# Designing a minibinder for the abasic site processing protein

The starting design is a 90-residue minibinder that lays three β-strands against a surface of the abasic site processing protein made mostly of loops.

Target sequence: MTGRLYITAASVEQAVPDLYVPTDVISGVNMAPRQPLSVIRLEAARPTLGNAFWGLTPPWLTVLDQAPHCARAEGLAQRPMFRDAICSRRCLVPAAGVYAWQPRPGYKQPHLITHADRRPMLLAGIWCRFHTTLTDYNDSFALITVPSPAFLEPLSDRLPALITREDAHRWLDPQTPQEAVSDMLMPASRELLGAFPVSRRVNNPREQDPSCAHPIGIMRRDKPEQEI

Starting design: ERKFKLTFIVVDGDNTTTKEVIATESEIEKEIEKNVKEFAEDLKKQGRDVTFEIYLEQQDDDGSQLYAIEFPDKKHKPVKGVVLVTPIEN

Predicted structure:
Amino acid sequence: MTGRLYITAASVEQAVPDLYVPTDVISGVNMAPRQPLSVIRLEAARPTLGNAFWGLTPPWLTVLDQAPHCARAEGLAQRPMFRDAICSRRCLVPAAGVYAWQPRPGYKQPHLITHADRRPMLLAGIWCRFHTTLTDYNDSFALITVPSPAFLEPLSDRLPALITREDAHRWLDPQTPQEAVSDMLMPASRELLGAFPVSRRVNNPREQDPSCAHPIGIMRRDKPEQEI
Amino acid sequence: ERKFKLTFIVVDGDNTTTKEVIATESEIEKEIEKNVKEFAEDLKKQGRDVTFEIYLEQQDDDGSQLYAIEFPDKKHKPVKGVVLVTPIEN
Repeated sequence: MTGRLYITAASVEQAVPDLYVPTDVISGVNMAPRQPLSVIRLEAARPTLGNAFWGLTPPWLTVLDQAPHCARAEGLAQRPMFRDAICSRRCLVPAAGVYAWQPRPGYKQPHLITHADRRPMLLAGIWCRFHTTLTDYNDSFALITVPSPAFLEPLSDRLPALITREDAHRWLDPQTPQEAVSDMLMPASRELLGAFPVSRRVNNPREQDPSCAHPIGIMRRDKPEQEI
Repeated sequence: ERKFKLTFIVVDGDNTTTKEVIATESEIEKEIEKNVKEFAEDLKKQGRDVTFEIYLEQQDDDGSQLYAIEFPDKKHKPVKGVVLVTPIEN
């Protein structure tokens, strides 16, 4: 299950054209669930950066110790936890990469998954608003996950769904028909992604040294379907 | 065999009903279905025309689980709920 992100100021600020940034960017080399992250939502027809807690708490539930931080795309529109959110409360989490762990005898080898060209990843999410008082509220979100491409299956069987920059506005727009929403949740092409090993120091979620994201090996990419 | 506390939270408008059940690891799914059926039967006795649906939404490494439950109704908004499955530690 996806549970660690690499987020840079650049991956947030360069995520989409015309992004309005009224709040501080939340970034970090080793970001785990159950904390606020920067999210992009559509406000007054403009992509706008805000904050939401990584752990979706639906508004009808007031006590939830195990708020889900991921939601499988399969059957999403039918599940009570998520169907209202996927209909009209979509968001994007801009990230530089997603960590995943390869099992090894006696330990797990972390890898950072990125676009092959290192451009920002737009991770599909859904969000909810939960009112704590008459006027106060907390926003929360979960990432939508899809099956991994074959070459990344040794690292994780699922990845966050990636939204293209070209689809970002349509994904965020609550008026977008559900058929188009479902089409945008296609798994990323293997040809767009790569993965490289990183230091095991990232295994400790409190470790925030920038070297957590430094490659310690060559980026692996799947074979392009048509190479000369 | 490990034991788990199953906490059912069912929300019907302004009314919230909770129930706790102890189950062994192998009996978790059976106990969830049994209790959700009982909630559905209670709703039917109140004149509701309901079915029920159970979804495993999250499973953590310590054995904790989150299930979503729903009771679709032809005339009303669905009754909704969750089941929290938490390990019992000594």

On binder strand 3, Y55 rests against target R79 and P80, E57 forms a salt bridge with target R79, and Q58 hydrogen-bonds to the backbone of target H69. On strand 4, L66 and A68 meet target P68 and M81, while E70 pairs with target R83. On strand 5, K80, V82 and L84 cover the target's hydrophobic W60, L61 and L64.

Each trial makes one or two swaps in the parent sequence, meaning the best design so far. All structures and outcomes here are model predictions, untested by experiment.

## Trial 1: L66A and V85A

What happens when L66 on strand 4 and V85 on strand 5 both shrink to alanine?

Result: Predicted binding is weaker. Binder L66 lies against target P68 in the parent sequence, V85 has no lasting contact, and the variant cannot be placed reliably on the target. Lost hydrophobic contact is a plausible cause, but alanine also suits a strand less well than valine, so either swap may contribute.

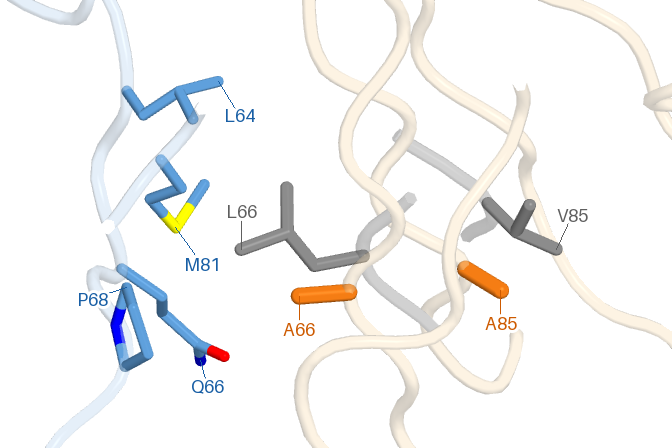
L66A and V85A with target L64, Q66, P68 and M81, showing old side chains in gray, new ones in orange and target residues in blue. The close-ups each come from a single predicted structure, whose polar contacts are dashed; the description keeps to bonds found in a majority of the models.

## Trial 2: E57Y and E70Y

How do tyrosines fare in place of E57 on strand 3 and E70 on strand 4?

Result: The pair underperforms in silico. The glutamates form salt bridges with target R79 and R83, respectively, which neutral tyrosines cannot do. That loss may explain the outcome, although the variant's position is too uncertain to show new contacts.

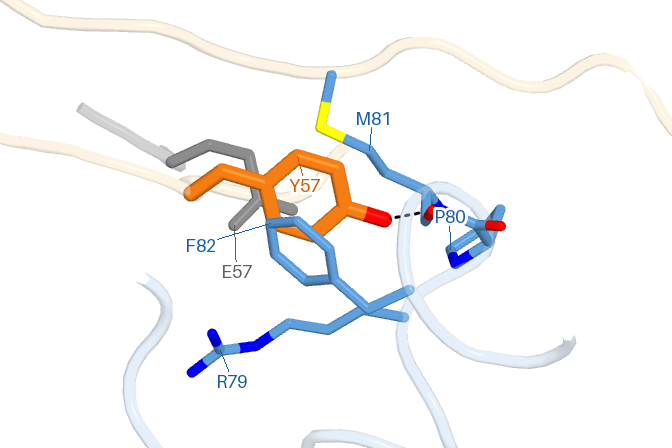
E57Y with target R79, P80, M81 and F82.

## Trial 3: Q58Y and A68I

What follows when Q58 on strand 3 becomes tyrosine and A68 on strand 4 becomes isoleucine?

Result: The variant comes out behind in the prediction, with no dependable placement. In the parent sequence, Q58 fits against target P68 and the backbone of H69, and A68 touches target M81. Either larger side chain might crowd these contacts.

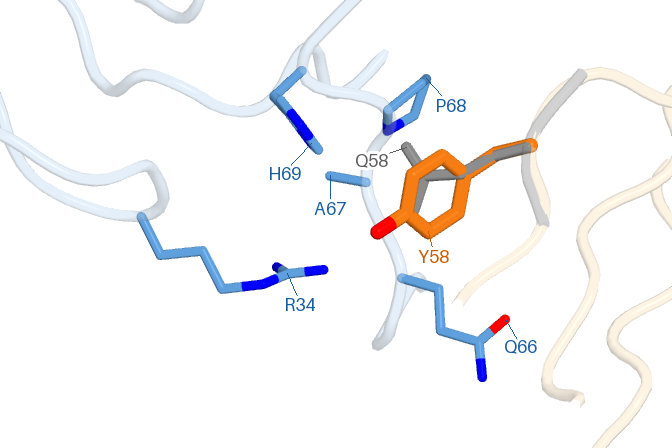
Q58Y, overlaid on the parent sequence's pose, with target R34, Q66, A67, P68 and H69.

## Trial 4: L66N and K80R

What do asparagine at position 66 and arginine at position 80 do together?

Result: They are predicted to destabilize the complex. Binder L66 covers target P68, while binder K80 lies on target W60 and pairs with D84, close to the like charge of R83. The new contacts are uncertain, but asparagine is a polar substitute at a nonpolar contact, and arginine retains the positive charge.

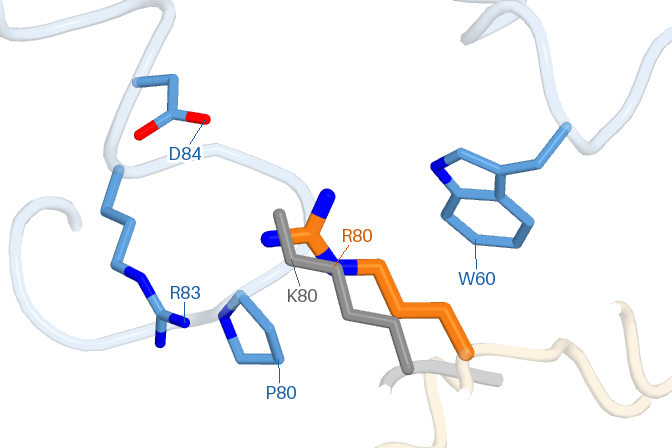
K80R with target W60, P80, R83 and D84.

## Trial 5: K80P

How does proline compare with lysine at position 80 on strand 5?

Result: Predicted binding is much stronger, and K80P enters the parent sequence. The proline keeps the contact with target W60, losing both the salt bridge to D84 and the like-charge encounter with R83. Binder L66 also gains contact with target M81. A compact, uncharged ring probably suits the tryptophan surface while relieving repulsion.

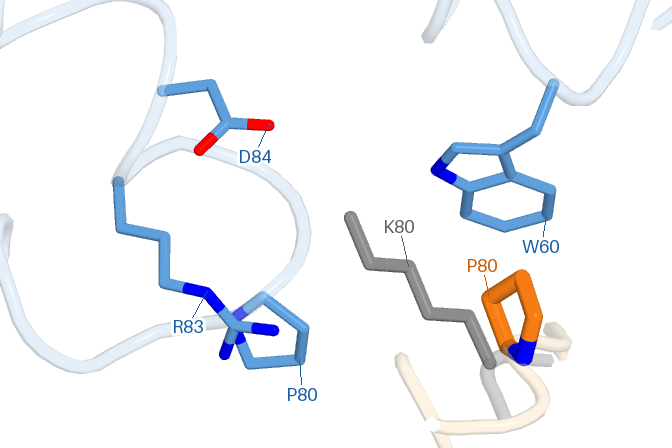
K80P on the binder, with target W60, P80, R83 and D84.

## Trial 6: L56H and D60E

What comes of two swaps on strand 3, L56 to histidine and D60 to glutamate?

Result: The pair outperforms in silico, and both swaps are kept. Binder position 56 makes a backbone hydrogen bond with target R72 before and after. Position 60 trades a faint contact with target M1 for an equally faint one with H69. These small differences do not explain the gain.

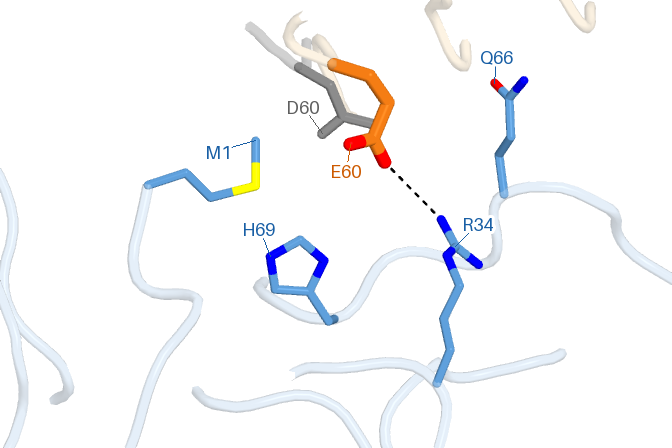
D60E with target M1, R34, Q66 and H69.

## Trial 7: P80G

What if the binder's P80 becomes glycine?

Result: The swap is predicted to be strongly deleterious, leaving no clear binding arrangement. Glycine removes the ring that rests on target W60 and loosens the backbone. Since glycine is also uncharged, proline's advantage seems to involve packing or rigidity as well as any relief from repulsion.

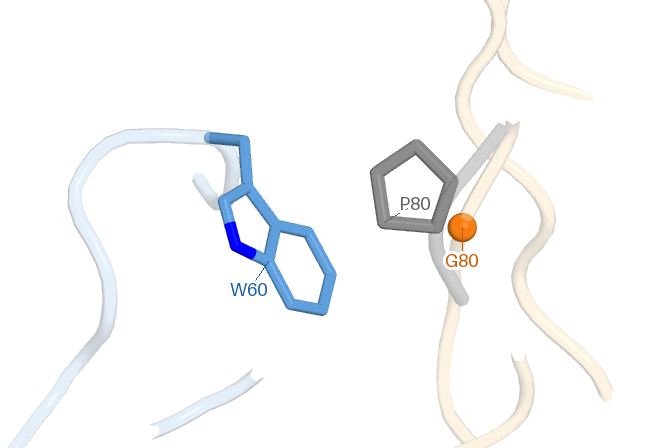
P80G, overlaid on the parent sequence's pose, with target W60.

## Trial 8: E60S and P78N

How does the binder respond to serine at position 60 and asparagine at loop position 78?

Result: It comes out behind in the prediction. Binder E60 grazes target H69, whereas serine holds no consistent contact. Position 78 only brushes target R83 with either residue. Such marginal contacts leave the cause unclear.

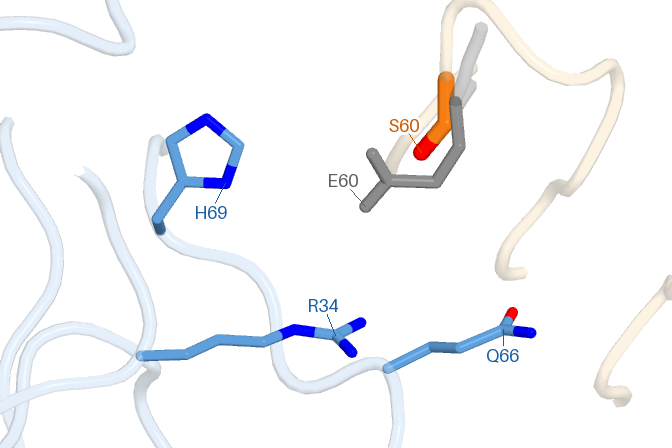
E60S with target R34, Q66 and H69.

## Trial 9: G81L

What is the effect of leucine in place of G81 on strand 5?

Result: Predicted binding is much weaker. The glycine lightly touches target W60, and leucine makes no stable target contact despite its size. The added bulk may disturb the strand between binder P80 and V82, though the contacts alone do not establish this.

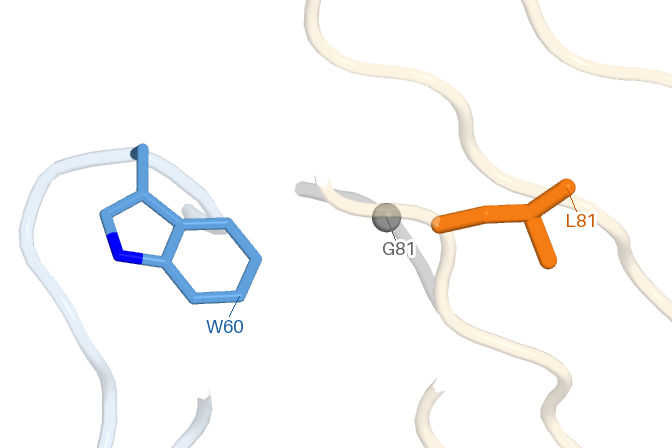
G81L with target W60.

## Trial 10: V11I and E57R

What happens when V11 on strand 1 becomes isoleucine and E57 becomes arginine?

Result: The variant underperforms badly in silico and has no trustworthy pose. In the parent sequence, V11 touches target W60, and E57 pairs with target R79 while resting on F82. Reversing the charge beside R79 is a likely cause, but the larger isoleucine may contribute.

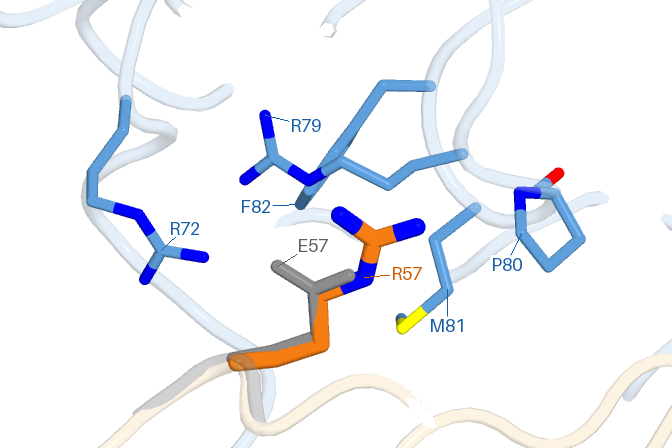
E57R, overlaid on the parent sequence's pose, with target R72, R79, P80, M81 and F82.

## Trial 11: P78Q

How does glutamine fare in place of the binder's loop residue P78?

Result: It is predicted to destabilize the complex greatly. Both residues only skim target R83, and elsewhere binder L66 loses contact with target M81, which need not be the cause. Both variants that replace P78 fall behind, suggesting that proline helps shape the loop.

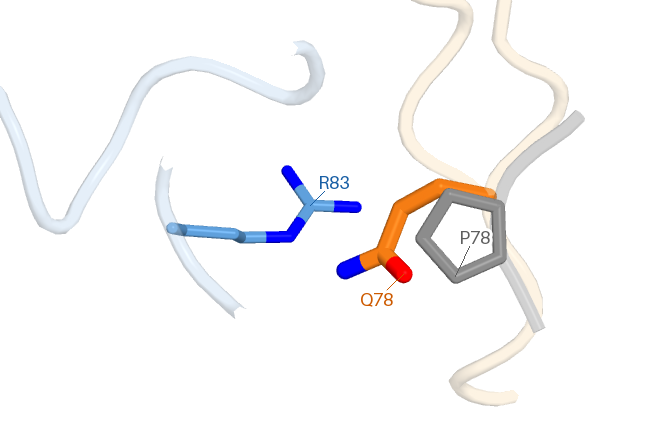
P78Q with target R83.

## Trial 12: I69F and E70D

What follows when strand 4 takes phenylalanine at position 69 and aspartate at position 70?

Result: The pair is predicted to be beneficial and joins the parent sequence. Binder position 69 still has only a glancing contact with target P80. The shorter D70 preserves both the packing against target P80 and the salt bridge to R83, while binder L66 loses contact with target M81. The contacts offer no clear reason for the gain, and neither swap can be credited alone.

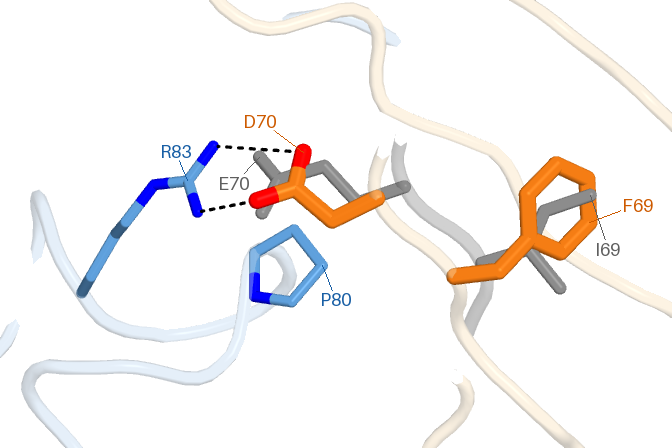
E70D and I69F with target P80 and R83.

## Trial 13: E57D and L84D

What do aspartates do at position 57 on strand 3 and position 84 on strand 5?

Result: The variant comes out far behind in the prediction, and its placement is unresolved. Binder E57 reaches target R79 and F82, which a shorter acid may struggle to do. Binder L84 sits against target L64, a poor neighbor for a charge. Either change could be responsible.

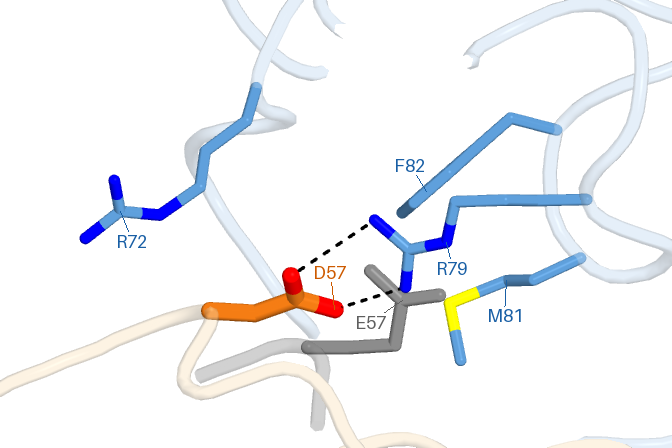
E57D with target R72, R79, M81 and F82.

## Trial 14: Y55L

How does leucine compare with tyrosine at position 55 on strand 3?

Result: Predicted binding is far weaker, with no reliable fit to the target. Binder Y55 lies against target R79 and P80. Flat aromatic rings pack well on arginine and proline, so this single swap suggests that hydrophobic character alone is not enough here.

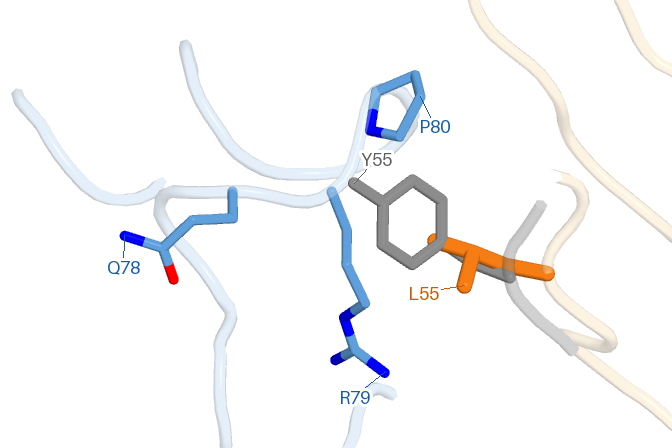
Y55L with target Q78, R79 and P80.

## Trial 15: V11S

What if V11 on strand 1 becomes serine?

Result: The swap is predicted to be deleterious. Serine still touches target W60, as valine does, but binder A68 loses contact with target M81. A small polar side chain probably covers the tryptophan less well and may let the sheet shift.

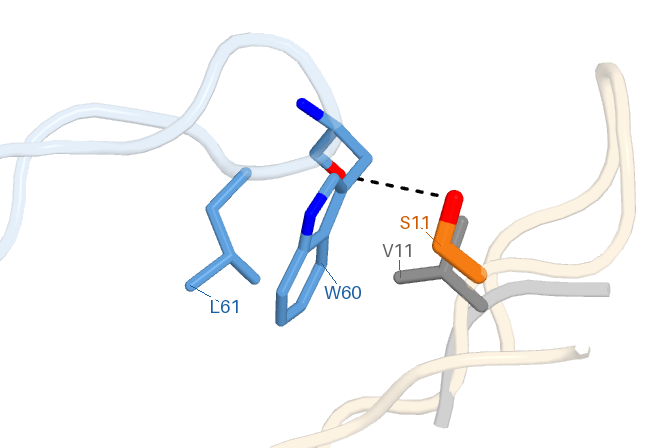
V11S with target W60 and L61.

## Trial 16: D14K and E89K

What happens when two acidic residues in binder loops, D14 and E89, become lysines?

Result: The pair is predicted to be about neutral and is not carried forward. Neither position holds a target contact before or after, which may explain the tolerance. Binder E57 gains a salt bridge to target R72 without a clear overall benefit.

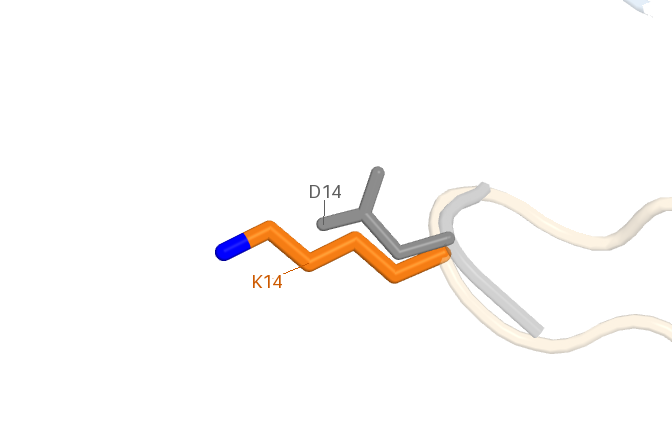
D14K, with no target residue close enough to be drawn.

## Trial 17: Y55R and L66N

How does the binder fare with arginine at position 55 and asparagine at position 66?

Result: It underperforms by a wide margin in silico and cannot be positioned with confidence. In the parent sequence, Y55 meets target R79 and P80, and L66 meets target L64 and P68. Arginine could repel R79, and asparagine would offer less nonpolar surface, but their effects cannot be separated.

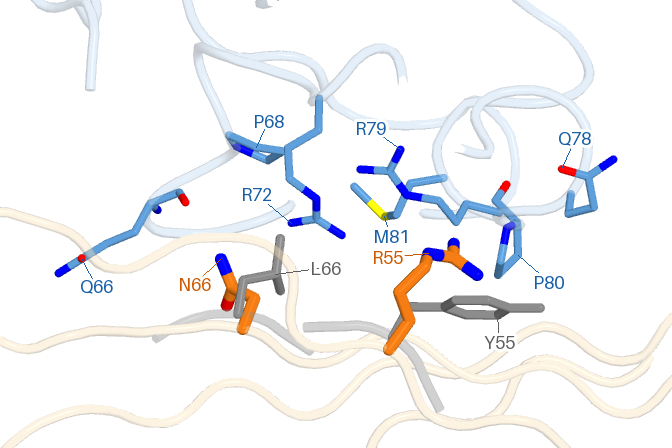
L66N and Y55R, overlaid on the parent sequence's pose, with target residues including P68, R72, R79 and P80.

## The final design

The best design comes from trial 12 and carries L56H, D60E, I69F, E70D and K80P. It comes out far ahead of the start in the prediction, with a confidently modelled interface. In that model, binder E60 forms a salt bridge with target R34, and binder S64 hydrogen-bonds to target Q66.

Final sequence: ERKFKLTFIVVDGDNTTTKEVIATESEIEKEIEKNVKEFAEDLKKQGRDVTFEIYHEQQEDDGSQLYAFDFPDKKHKPVPGVVLVTPIEN

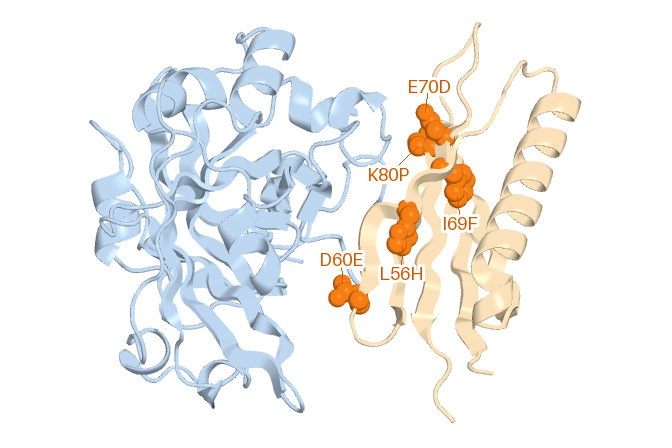
The whole final complex, with the target in pale blue, the binder in pale orange and side chains that differ from the start as orange spheres.

## What this target wants from a binder

The predictions favor nonpolar cover for target W60, L61 and L64, supplied by binder V11, P80, V82 and L84. Single swaps support valine over serine at position 11, and proline over lysine or glycine at position 80.

Around target R79, P80 and R83, they favor an aromatic ring at binder position 55 and acids at 57 and 70. Binder Q58 adds hydrogen bonds to the target backbone, L66 covers target L64 and P68, and the small A68 meets target M81. Apart from Y55, these preferences rest on paired swaps and are less certain.

The predictions also favor keeping binder P78 and G81, perhaps for backbone shape. They argue against positive charge facing the target's arginines, polar residues at the hydrophobic contacts, and extra bulk at position 81.